The target was a bacterial KTSC domain-containing protein.

Target sequence: MSERVRVQSSNLDWVEYDSETEQLTIGFKDASVYRYDHVPAAIYDGLLRAASHGGYFSSHIKTVYHFAKVR

Starting minibinder: MIKLYRVVLEASTFTKTAELEADEEISQYGDIAYSALRKKGIFLDESLLTGKAEKEGNKVIVKIYNIKNEKIPIIIATIEVIQ

Structure prediction before any mutation:
């Protein structure tokens, strides 16, 4: 079971990571929701620890992992 | 910041080009590609689609797949900011 974590960002609203499936789900400020597949835990940890969550997403996730628009 | 994008949409049955505005910081490349498809009269159920965006120079290539077959893209969108 994974939990949503709210983040402070101009773009991201919340993140949710399931370490068993390696799926990272991100809710954006415009209410859209994307799921990213095969995301290593280290990438999720980096996203949480980044000074800029949006910057980290753009450089390490947005153009790297397979996505599905969930909402 | 709102930017003007050019999107070249390529499928087995068509090639179409759309221009659209989107917020550079907020918009996902999947959303830009899906919006371009709608603008060109191609209406797909986005919940049945998956994709992968990859940078290629100053362009972003979005390969769009049917969720039932993620091996062969059904549409390739080439996205570029135009100023």
């Amino acid at each position: 079971m994974s939990e949503r974590v709210r983040v402070q960002s101009s773009n991201l609203d919340w993140v949710e990571y399931d370490s068993e499936t390696e799926q990272l789900t991100i809710g954006f400020k415009d209410a859209s929701v994307y799921r990213y597949d095969h995301v290593p835990a280290a990438i999720y940890d980096g996203l949480l620890r980044a000074a800029s969550h949006g910057g980290y997403f753009s450089s390490h996730i947005k153009t790297v992992y397979h996505f599905a628009k969930v909402r | 910041m709102i930017k003007l994008y050019r999107v070249v949409l390529e499928a087995s049955t068509f090639t179409k080009t759309a221009e659209l505005e989107a917020d550079e910081e907020i918009s996902q490349y999947g959303d830009i590609a899906y919006s371009a498809l709608r603008k060109k009269g191609i209406f797909l159920d986005e919940s049945l689609l998956t994709g992968k965006a990859e940078k290629e120079g100053n362009k972003v290539i979005v390969k769009i797949y049917n969720i039932k077959n993620e091996k062969i893209p059904i549409i390739i969108a080439t996205i570029e900011v135009i100023q």

Every structure and binding outcome described here was predicted by computer, and none was measured.

The first variant changed binder Thr50 to Pro, in strand 3, where the threonine hydrogen-bonded to target His66. Predicted affinity fell sharply, and no reliable bound arrangement emerged. Proline lacks both a hydroxyl and a backbone NH, and it probably distorted the strand just beside its pairing with the target.

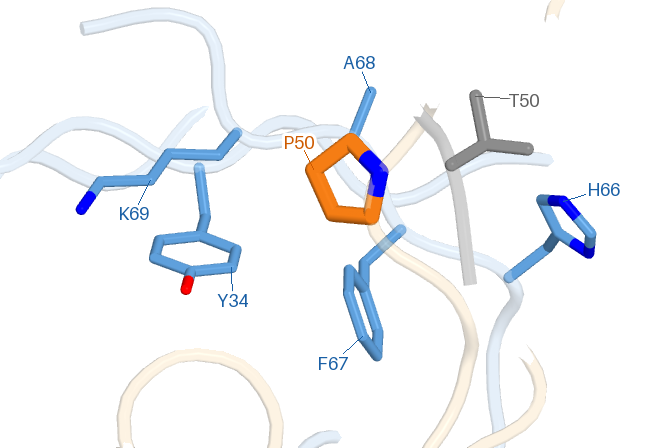
Binder Thr50 to Pro, overlaid on the earlier pose, with the old side chain in gray, the new one in orange and target Tyr34, His66, Phe67, Ala68 and Lys69 in blue. The close-ups each come from a single predicted structure, whose polar contacts are dashed; some don't hold up in repeat predictions, and the text doesn't count them.

Binder Glu24, a loop residue that grazed target Lys62, was shortened to Asp. The mutation was predicted to be neutral. Aspartate kept the same charge and the same marginal contact.

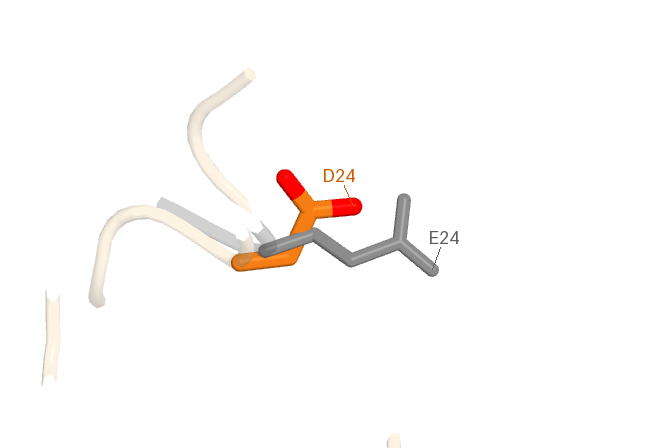
Binder Glu24 to Asp, with no target residue near enough to draw.

Binder Gln28 to Asp altered a loop residue that lay against target Phe28, Tyr34 and Phe57. It was predicted to impair binding severely, and the binder could not be placed with confidence. A shorter, charged side chain likely reached this aromatic patch poorly and was costly to bury there.

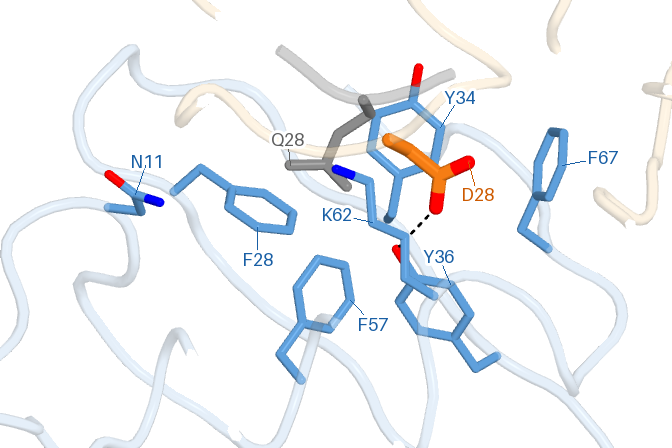
Binder Gln28 to Asp among target residues including Phe28, Tyr34, Tyr36 and Phe57.

In strand 3, binder Gly51, whose backbone hydrogen-bonded to that of target Phe67, became Ala. This was predicted to be strongly deleterious, leaving no trustworthy model of the complex. Alanine can make the same backbone bond, so the likely problem was a lack of room for its methyl group or a backbone shape that suited glycine.

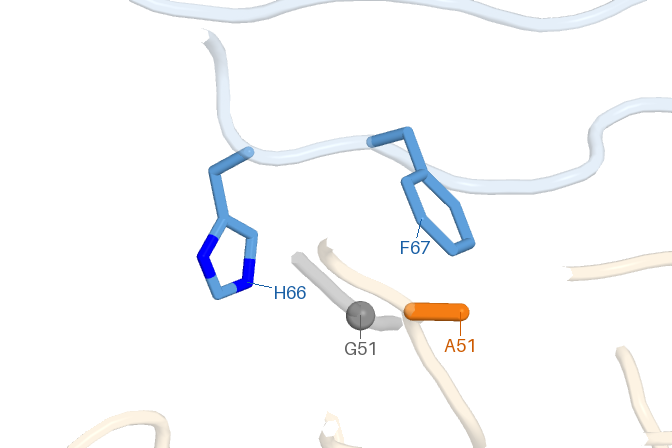
Binder Gly51 to Ala, overlaid on the earlier pose beside target His66 and Phe67.

Binder Glu46 to Met replaced a loop residue that formed a salt bridge with target Lys69. Predicted affinity held about level, and the starting design remained the running best. Methionine rested against the same lysine, suggesting that the salt bridge added little or that nonpolar contact made up for it.

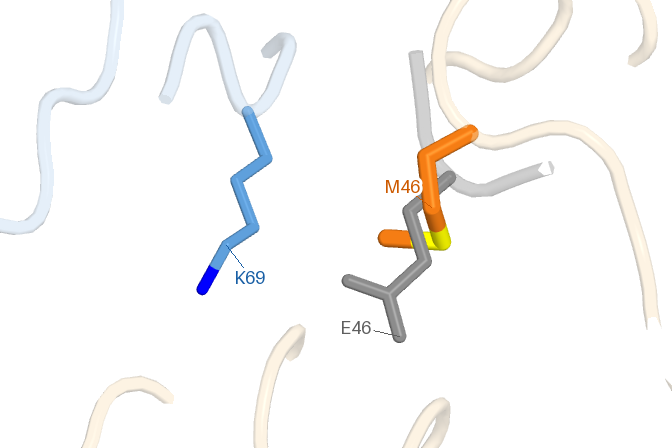
Binder Glu46 to Met beside target Lys69.

Binder Glu25, in a loop and only lightly touching target Asn11, was mutated to Thr. Binding was predicted to be essentially unchanged. A backbone hydrogen bond to target Asn11 appeared but seemed to bring little net benefit.

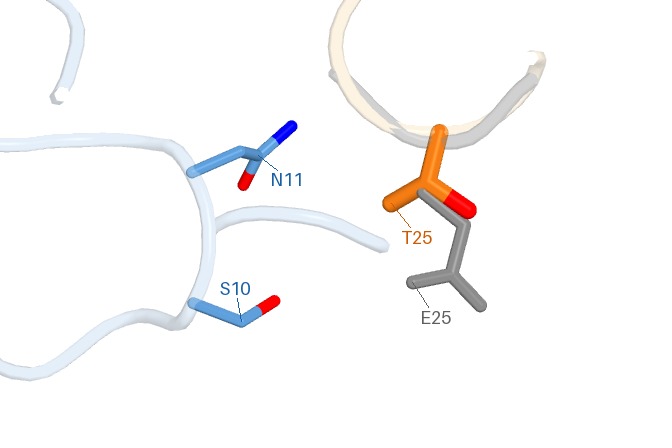
Binder Glu25 to Thr near target Ser10 and Asn11.

One variant combined binder Asp31 to Asn with Ala53 to Val. Asp31, in helix 1, lay against and hydrogen-bonded to target Tyr34, formed a salt bridge with target Lys69 and sat near the like-charged target Asp30. Ala53, in strand 3, touched target Thr63. Predicted affinity fell.

Asn31 kept its hold on target Tyr34 and hydrogen-bonded to target Asp30 and Lys69, while Val53 touched target Phe67 as well as Thr63. Binder Lys52 gained contact with target Val64, but binder Ser27, Gln28 and Tyr29 lost their links to target Lys62, Phe57 and Thr63, respectively. These losses and the missing salt bridge may have outweighed the gains, though neither mutation could be singled out.

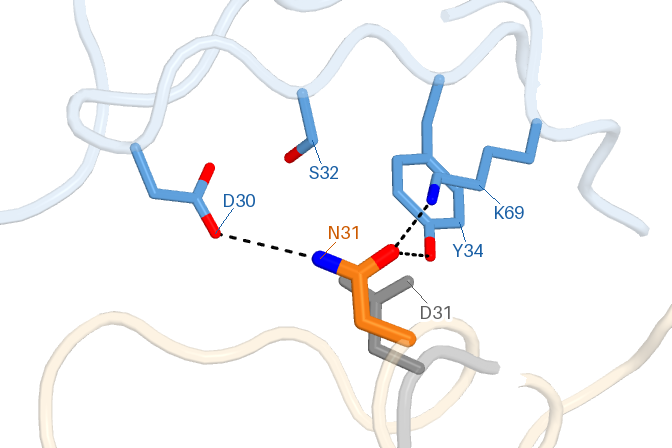
Binder Asp31 to Asn with target Asp30, Ser32, Tyr34 and Lys69.

Binder Lys55, which leaned on target Thr63 from strand 3, was replaced with Phe. The mutation was predicted to impair binding. Phenylalanine still met the same threonine, so the contacts did not explain the decline.

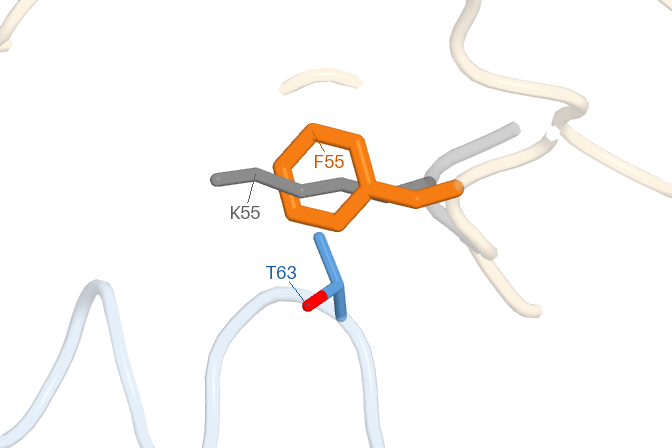
Binder Lys55 to Phe beside target Thr63.

Binder Glu25 to Ala trimmed the loop side chain that skimmed target Asn11. This was predicted to be neutral. Like threonine, alanine made a backbone hydrogen bond to that asparagine, and the side chain at this position appeared to matter little.

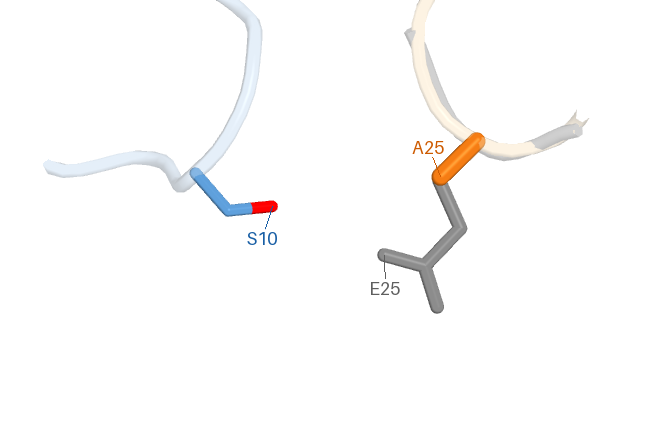
Binder Glu25 to Ala near target Ser10.

Binder Ile26 to Val and Tyr65 to His were made together. The loop isoleucine touched target Asn11, and the tyrosine, in strand 4, lay against target His66. Predicted affinity fell steeply. Val26 kept its contact, but His65 had no consistent partner, and binder Gln28 lost target Phe57, although binder Glu24 gained a backbone hydrogen bond to target Lys62. Lost aromatic packing was a plausible cause, but the mutations were not separated.

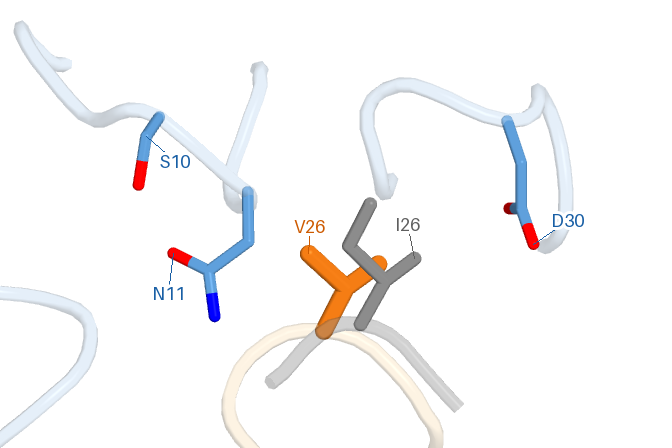
Binder Ile26 to Val with target Ser10, Asn11 and Asp30.

Another variant paired binder Asp31 to Glu with Leu49 to Phe. Asp31 engaged target Tyr34 and Lys69, whereas Leu49, in strand 3, only brushed target Ala68. The pair was predicted to be highly deleterious.

Glu31 kept both partners and no longer sat close to target Asp30, and Phe49 stayed peripheral. Binder Gln28 lost target Phe57 while gaining a hydrogen bond to target Tyr36. Target Lys69 gained packing from binder Glu46 but also a like-charged neighbor in binder Arg38. A shifted fit may have been responsible, arising from either mutation or both.

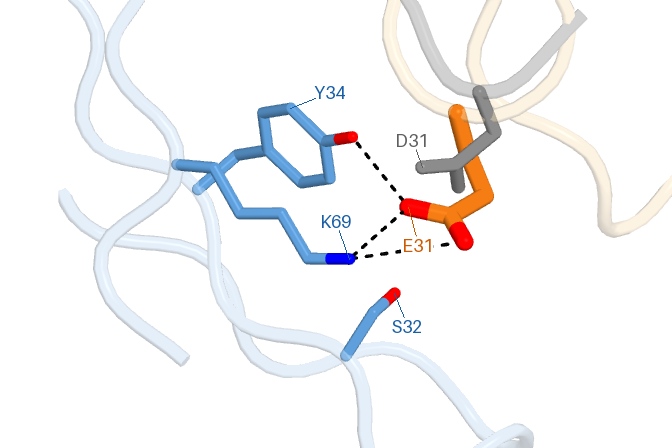
Binder Asp31 to Glu with target Ser32, Tyr34 and Lys69.

Binder Glu24 to Asp, at the fringe of target Lys62, was next combined with Thr50 to Ser, at the hydrogen bond to target His66. Predicted affinity rose, and this variant became the running best, carrying both mutations forward. Asp24 made no lasting target contact, and Ser50 kept the hydrogen bond. Since Asp24 alone had been neutral, serine was the likelier contributor, perhaps because a hydroxyl without threonine's methyl group fitted more easily.

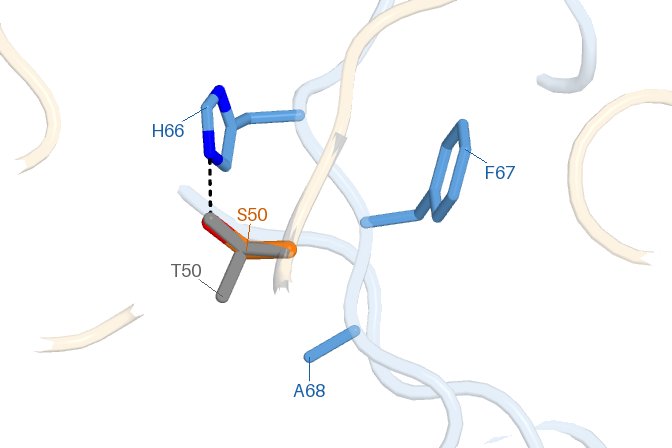
Binder Thr50 to Ser with target His66, Phe67 and Ala68.

On that background, binder Gly51, the backbone partner of target Phe67, was changed to Asp. Predicted affinity fell far below that of the running best, and the binding mode became uncertain. Together with the alanine variant, this suggested that the strand pairing had little tolerance for a side chain here.

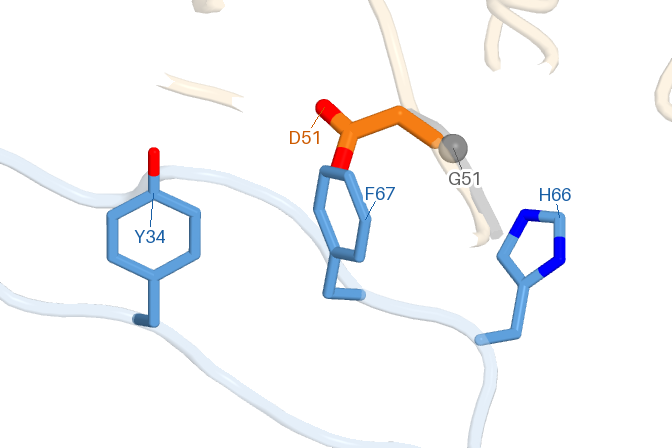
Binder Gly51 to Asp, overlaid on the earlier pose with target Tyr34, His66 and Phe67.

Binder Ser27 to Gln came with Lys55 to Ser. The loop serine had a backbone hydrogen bond to target Lys62, and the lysine rested on target Thr63. The combination was predicted to be deleterious. Gln27 preserved the backbone bond, but Ser55 scarcely reached the threonine. Losing the long lysine side chain may have mattered, although an effect of Gln27 could not be excluded.

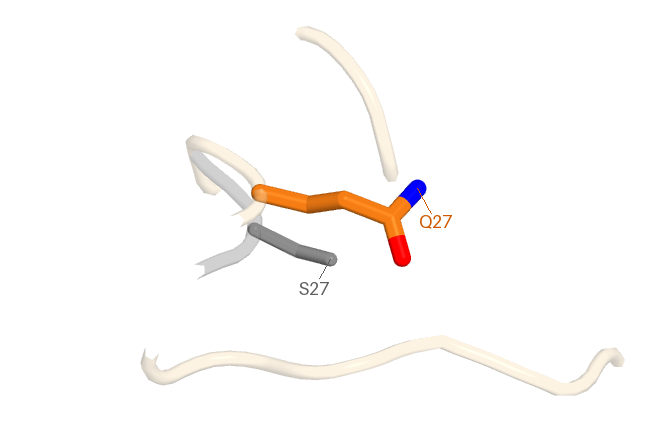
Binder Ser27 to Gln, with no target residue close enough to show.

Binder Val8 to Thr changed a strand 1 residue that had no persistent contact with the target. It was predicted to improve binding and joined the running best. Threonine made no such contact either, so the interface offered no explanation, and an indirect effect through the binder's fold remained a possibility.

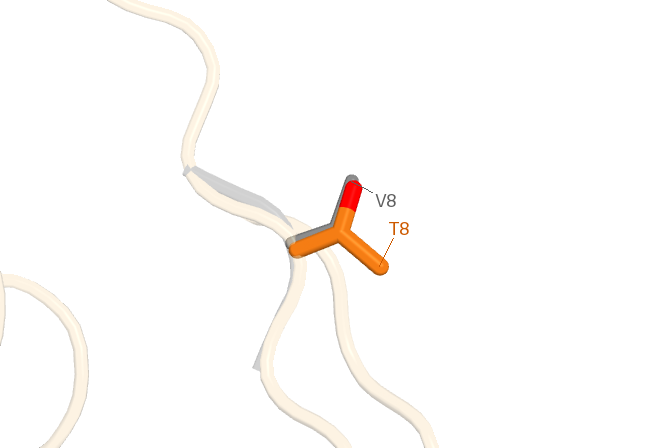
Binder Val8 to Thr, with no target residue within drawing range.

Binder Ile26, the loop residue against target Asn11, was mutated to Lys. The change was predicted to be beneficial and was kept in the running best. Lysine touched target Ser10 as well as Asn11. Its long, flexible chain and charged tip probably suited this polar loop better than a branched hydrocarbon did.

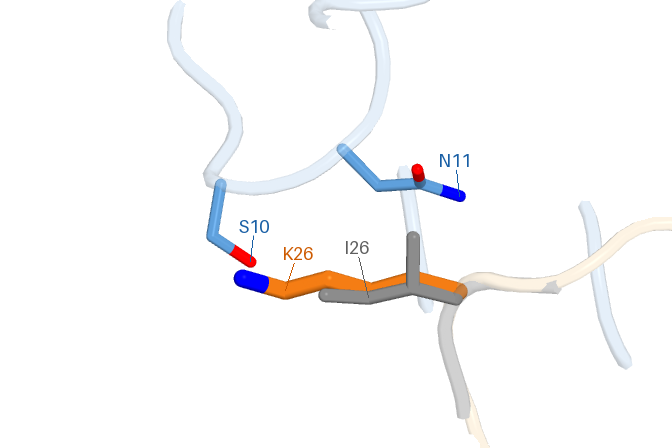
Binder Ile26 to Lys beside target Ser10 and Asn11.

Binder Gln28 to Asp and Gly51 to Ala were then combined, at the target's aromatic patch and the backbone bond to target Phe67, respectively. The variant was predicted to impair binding greatly and gave no dependable bound structure. Each mutation had done the same alone, and the intervening gains evidently did not compensate for the pair.

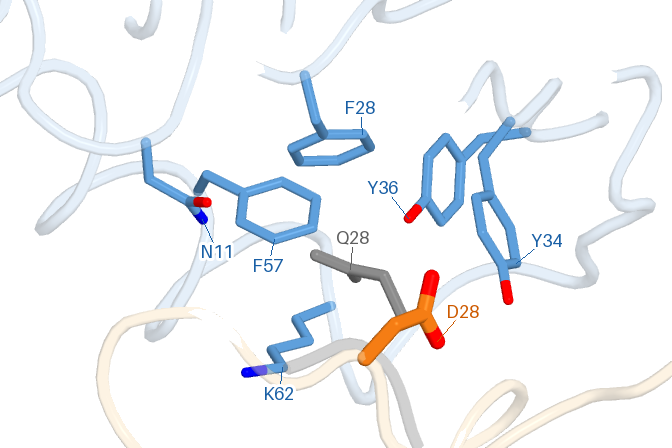
Binder Gln28 to Asp, overlaid on the earlier pose with target residues including Phe28, Tyr34 and Phe57.

Binder Glu70 to Asn removed the charge from a loop residue that touched and hydrogen-bonded to target His66 while lying near the like-charged target Asp37. Predicted affinity hardly moved, and the mutation was not kept. Asparagine only grazed the histidine, so relief from repulsion may have offset the lost contact.

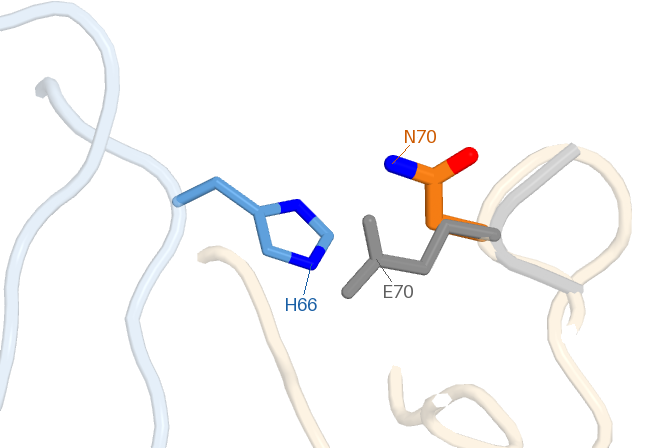
Binder Glu70 to Asn beside target His66.

The best design overall carried Val8 to Thr, Glu24 to Asp, Ile26 to Lys and Thr50 to Ser. Its predicted affinity was far above that of the starting design, and its interface was modelled with confidence.

Final sequence: MIKLYRVTLEASTFTKTAELEADDEKSQYGDIAYSALRKKGIFLDESLLSGKAEKEGNKVIVKIYNIKNEKIPIIIATIEVIQ

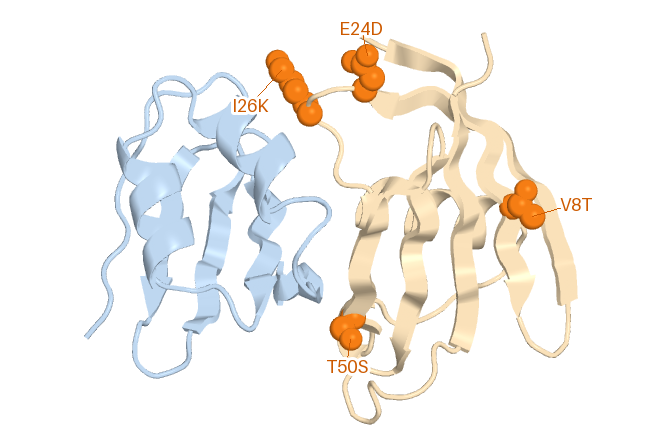
The whole final complex, with the target in pale blue, the binder in pale orange and the side chains that differ from the start as orange spheres.

For this target, the predictions favored a binder strand paired with the backbone of target Phe67, with glycine at binder position 51 and a small hydroxyl side chain at position 50 for target His66. They also favored the neutral reach of binder Gln28 across target Phe28, Tyr34 and Phe57, and lysine at binder position 26 against target Ser10 and Asn11. Binder Lys55 was preferred over phenylalanine at target Thr63. Binder Asp31, at target Tyr34 and Lys69, and the aromatic binder Tyr65, at target His66, appeared worth keeping, though both were changed only in double mutants. Away from the interface, binder Thr8 was favored for reasons that remained unclear.

The clearest things to avoid in the binder, on these predictions, were proline at position 50, alanine or aspartate at 51, and aspartate at 28. Binder positions 24, 25, 46 and 70 tolerated the substitutions tried. New contacts alone did not ensure a gain, and predicted affinity fell in every variant that drew binder Gln28 away from target Phe57.